# Mutating a minibinder against peptide chain release factor 1

The starting design was a 66-residue helical minibinder, modelled with its third helix lying against peptide chain release factor 1 from Planctomycetota, or possibly one domain of it. Every structure and binding outcome here came from computation, not experiment.

Target sequence: MTSGSPDAPSESPAQLRRRLDLDDDRLRGECVVHTHRTGGPGGQHRNKTESAVRLFHRASGLTVTGEERRSQHQNAANALLRLREAIAVQFRSPLAERCVWPEGVHIRDRKLRVSESNAGFYHALGLALDALAAFRGVPQDAAAWLGVSTSSLARFLADHPKAWREANRIREEHGLPPLKV

Starting binder: VAELIERVEEKLEREGVESWGSAPELVAAVYRDEGVDPADLSADDQFEIYQAAARARIRQIRRRAQ

Along helix 3, binder F47 rested against target R110, G147 and V148, A54 against A144 and W145, and I58 against L95, A134 and F135. Binder E18, R57 and R59 formed salt bridges with target R136, D141 and E97, respectively. From helix 2, binder A23 and P24 met target D141 and Q140.

Each candidate was built on, and compared with, the best design so far, called the baseline. All mutations were in the binder.

## A43S/I61F

In the A43S/I61F variant, predicted recognition of the target was better. Both positions lay in helix 3. S43 kept the backbone hydrogen bond to target R110 and added one from its side chain. F61 packed against target F135 and R136, where isoleucine had only grazed the surface. Either mutation could have been responsible, and both entered the baseline.

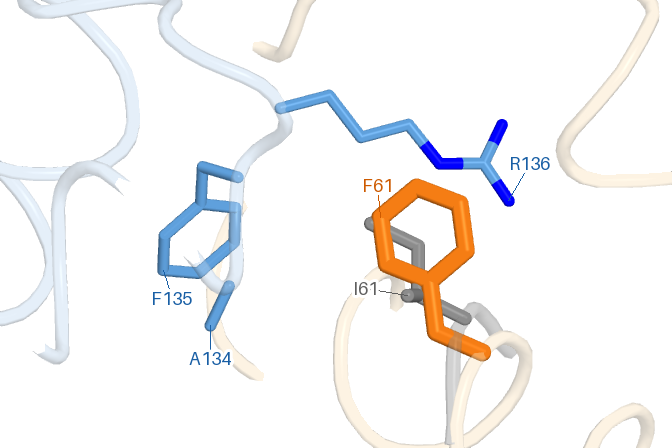
I61F beside target A134, F135 and R136, with the old side chain gray, the new one orange and target residues blue. Throughout, dashed lines are the polar contacts of just the one model drawn; the text counts only contacts that most of the models share.

## S43N

Predicted binding after S43N was worse than the baseline's. Asparagine lost serine's hydrogen bonds to target R110 and found no lasting replacement, suggesting that polarity alone was not enough here.

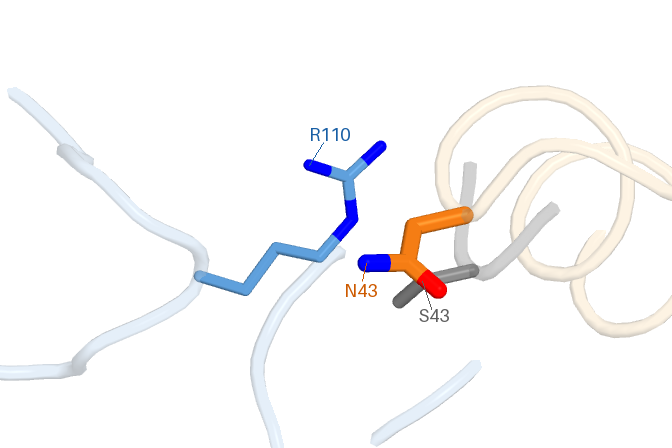
S43N beside target R110.

## Q51R

Q51R, midway along helix 3, was predicted to be a weaker binder. Glutamine had packed against target A144 and hydrogen-bonded to its backbone. Arginine kept these contacts and also reached target W145 and G147, so the contacts did not explain the decline.

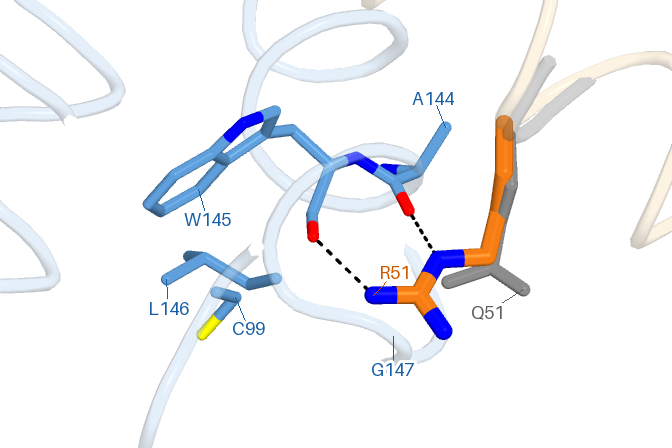
Q51R near target A144, W145 and G147.

## S22W

With S22W, binding would probably be severely compromised. This loop serine had only brushed target V138 and D141. Tryptophan settled against V138 and Q140, but binder P24 lost its own contact with Q140. The bulky ring may have disturbed the seating of helix 2.

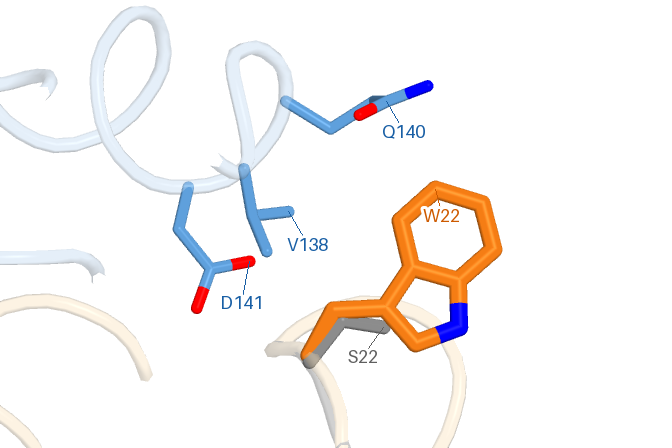
S22W beside target V138, Q140 and D141.

## F61L

In the F61L variant, modelled recognition was poorer. Leucine scarcely reached target F135 and R136, where phenylalanine had packed. A flat ring, which can lie against both aromatic and arginine side chains, probably suited this patch better.

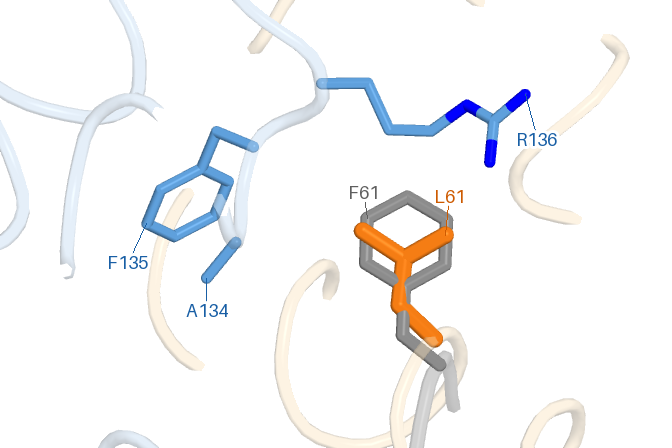
F61L beside target A134, F135 and R136.

## A54I

Computed binding after A54I was far worse than the baseline's. Alanine, in helix 3, had sat against target F135, whereas this candidate could not be placed reliably on the target. There was probably too little room for a branched side chain.

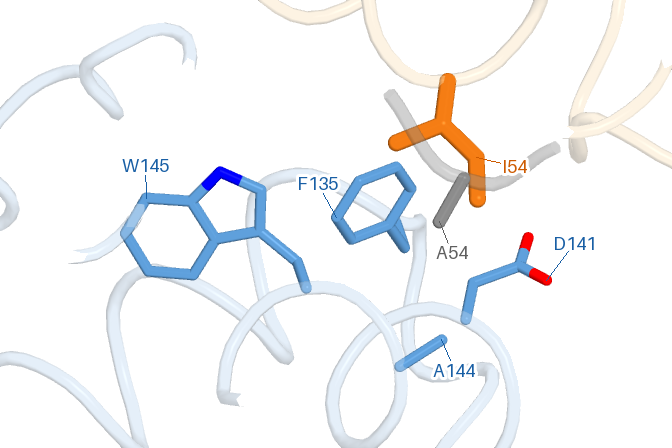
A54I among target F135, D141, A144 and W145.

## F61R/R62K

F61R/R62K was predicted to bind more weakly. R61 traded ring packing on target F135 and R136 for a hydrogen bond to the A134 backbone, and binder I58 lost its contact with A134. K62, like the arginine before it, only skimmed target L95, A96 and E97. Losing the ring was the likelier cause, although the mutations were not tested separately.

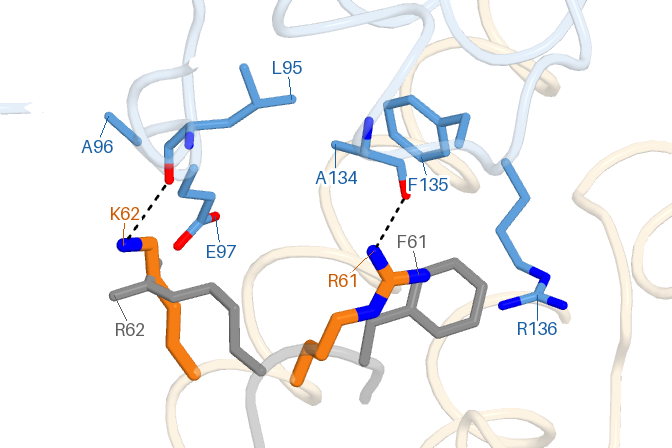
F61R/R62K near target L95, E97, A134, F135 and R136.

## A54W

A54W would be expected to impair binding greatly. In place of alanine's fit against target F135, the model found no dependable arrangement of the complex. As with isoleucine, crowding was the likely reason.

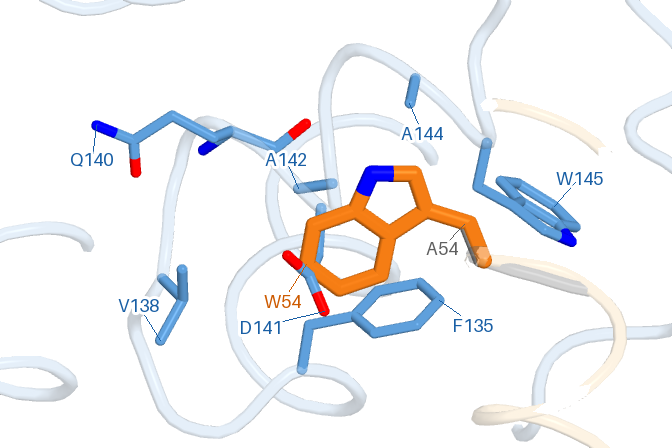
A54W overlaid on the baseline's pose, near target F135, D141, A144 and W145.

## I58L

In the I58L variant, predicted recognition was far better, and this candidate became the baseline. Isoleucine had packed against target A134 and F135, whereas leucine lay against L95 and F135. Elsewhere in helix 3, A54 regained contact with target A144, while S43 and Q51 lost hydrogen bonds. Leucine branches farther from the backbone, which may have let the helix sit more comfortably.

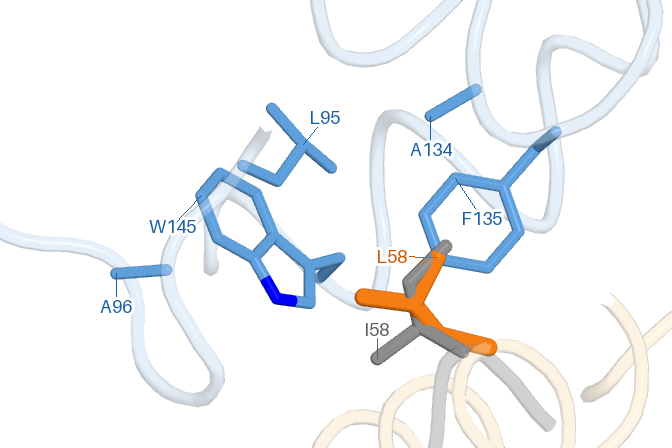
I58L among target L95, A134, F135 and W145.

## F47E

Modelled binding after F47E was worse than the baseline's. Glutamate kept phenylalanine's packing against target R110 and formed a salt bridge with it, but binder D44 lost its own bridge to R110. The mutation apparently just relocated a charge pair, at the cost of a hydrophobic ring.

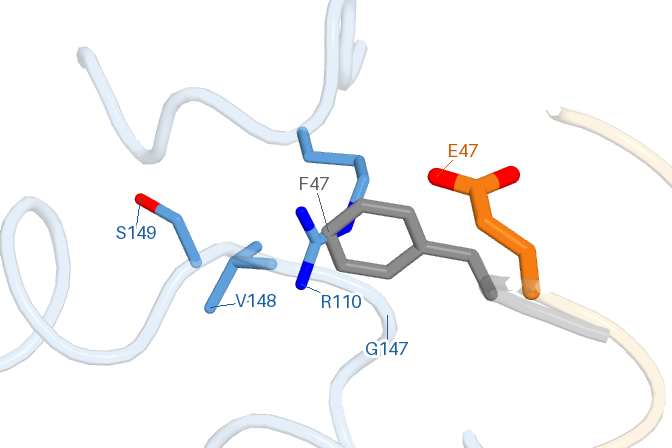
F47E beside target R110, G147 and V148.

## F61E

F61E was a weaker binder in the predictions. Packing against target F135 and R136 gave way to a glancing contact with R136, with no salt bridge despite the opposite charges. This again pointed to the value of the ring.

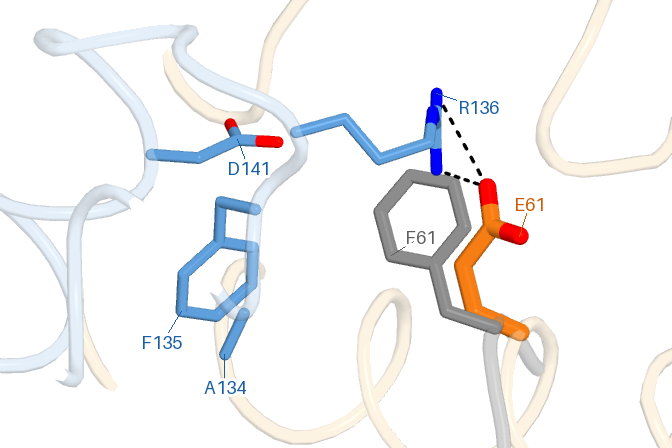
F61E near target F135, R136 and D141.

## R55T

R55T would probably leave binding about unchanged, and it was not kept. Arginine had packed against target E97 and R98, close to the latter's like charge. Threonine made only faint contacts, while binder Q51 gained contacts with target W145. The losses may have been offset by these gains and by reduced repulsion.

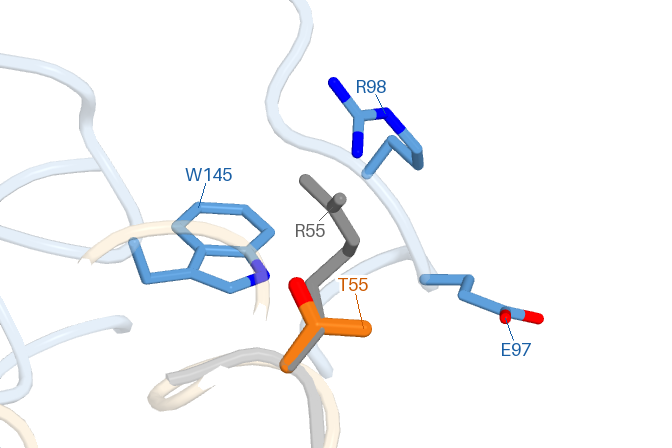
R55T beside target E97, R98 and W145.

## R59A

In the R59A variant, computed recognition was essentially intact, and the baseline stayed. Alanine gave up the salt bridge from helix 3 to target E97 and made no stable contact. Salt bridges often contribute little where water competes for the charges, as it may have here.

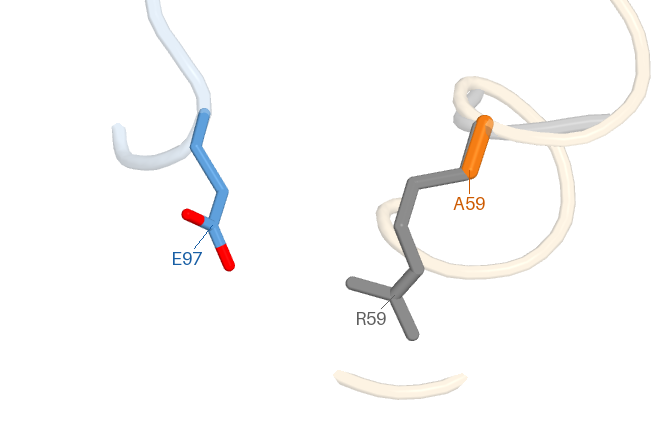
R59A beside target E97.

## Y50L

Predicted binding after Y50L was better than the baseline's, and the mutation was carried forward. In the middle of helix 3, tyrosine had hardly met target A144, whereas leucine packed against it. Binder Q51 recovered its hydrogen bond to the A144 backbone, although A54 lost contact with that residue. The more compact side chain probably fitted better against the small alanine.

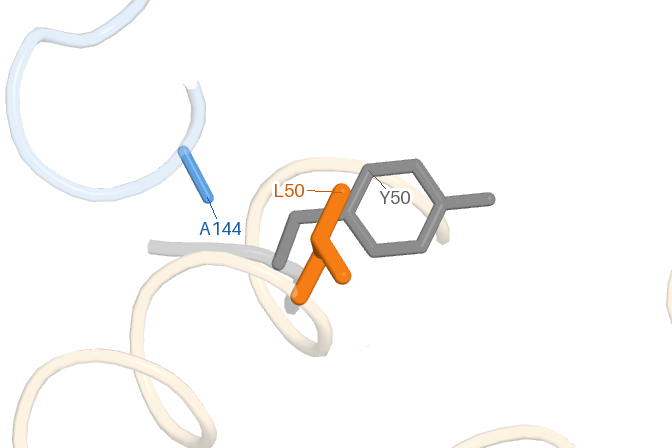
Y50L beside target A144.

## S43D

S43D was predicted to be about as effective a binder, and was not adopted. Serine's hydrogen bond to target R110 was replaced by one from the aspartate backbone, with no salt bridge. Keeping some link to R110 may have distinguished it from asparagine.

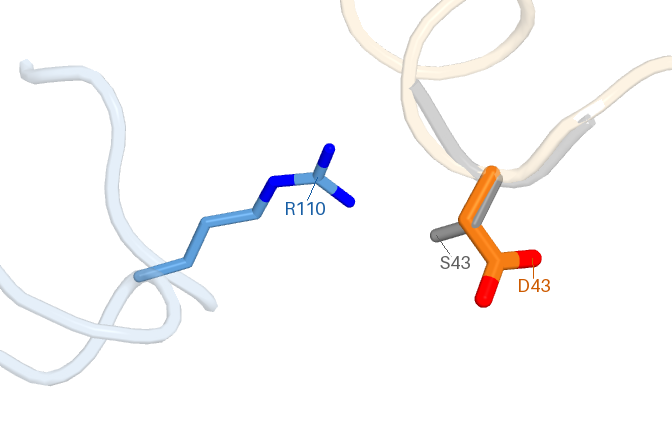
S43D beside target R110.

## L58S

With L58S, binding would probably be little affected, and leucine stayed in the baseline. Serine still met target F135 but lost L95, while binder R59 and R62 gained contacts with target E97. These may have compensated, or leucine's earlier advantage may have come more from removing isoleucine's branch than from reaching L95.

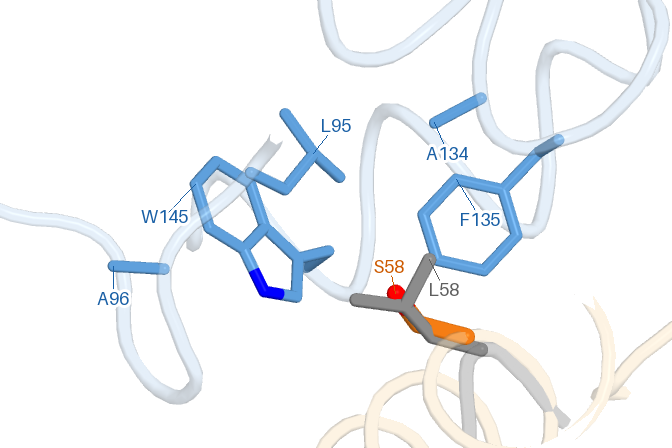
L58S among target L95, A134, F135 and W145.

## Q51I

In the Q51I variant, predicted recognition was far poorer. No reliable binding arrangement emerged. Isoleucine's side chain cannot make glutamine's hydrogen bond to the target A144 backbone, but I58L had fared well without that bond, so shape probably mattered too.

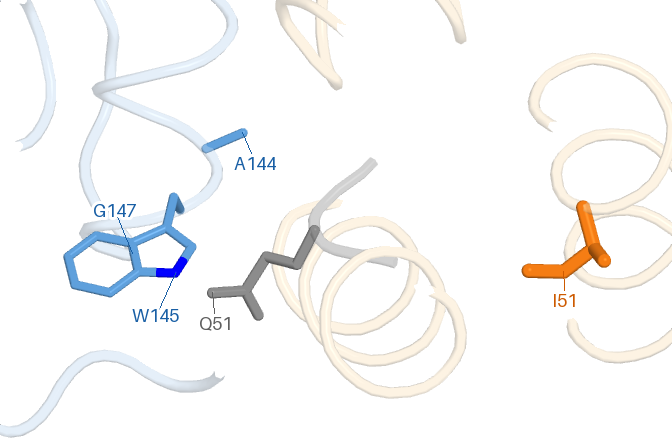
Q51I overlaid on the baseline's pose, near target A144, W145 and G147.

## Q51R alongside L50 and L58

On this baseline, computed binding after Q51R was far worse. Glutamine had bonded to the target A144 backbone, while the arginine candidate had no trustworthy placement. The penalty was larger than before, suggesting that the intervening mutations had left the interface less tolerant of arginine.

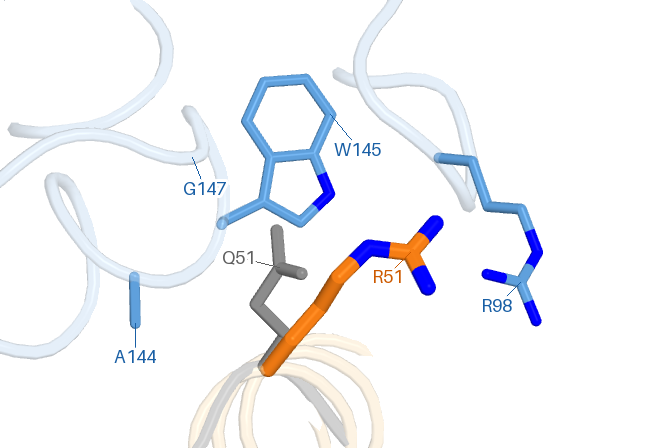
Q51R overlaid on the baseline's pose, near target R98, A144, W145 and G147.

## A43S/Y50L/I58L/I61F

The best design overall carried A43S/Y50L/I58L/I61F. Its predicted binding was far better than the starting design's, and its interface was modelled with confidence.

Final binder: VAELIERVEEKLEREGVESWGSAPELVAAVYRDEGVDPADLSSDDQFEILQAAARARLRQFRRRAQ

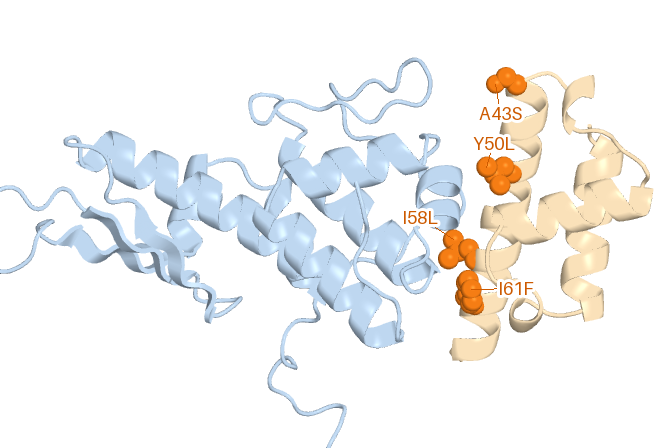
The final complex, with the target pale blue, the binder pale orange and side chains that differ from the start as orange spheres.

## What this target wants from a binder

The predictions favored an interface carried by binder helix 3, with leucine at 50 against target A144, glutamine at 51 reaching the A144 backbone, a small alanine at 54 against F135 and W145, and a phenylalanine ring at 61 on F135 and R136. At binder position 58, they strongly preferred leucine to isoleucine, though serine did about as well as leucine. Around target R110, they favored phenylalanine over glutamate at 47, and a residue at 43 that kept a hydrogen bond, such as serine or aspartate. Binder R55 and R59 were individually replaceable.

The predictions weighed most heavily against bulk at binder position 54, tryptophan at 22, and isoleucine or arginine at 51. They also disfavored trading the ring at 47 or 61 for a charged side chain, even with an opposite charge nearby on the target.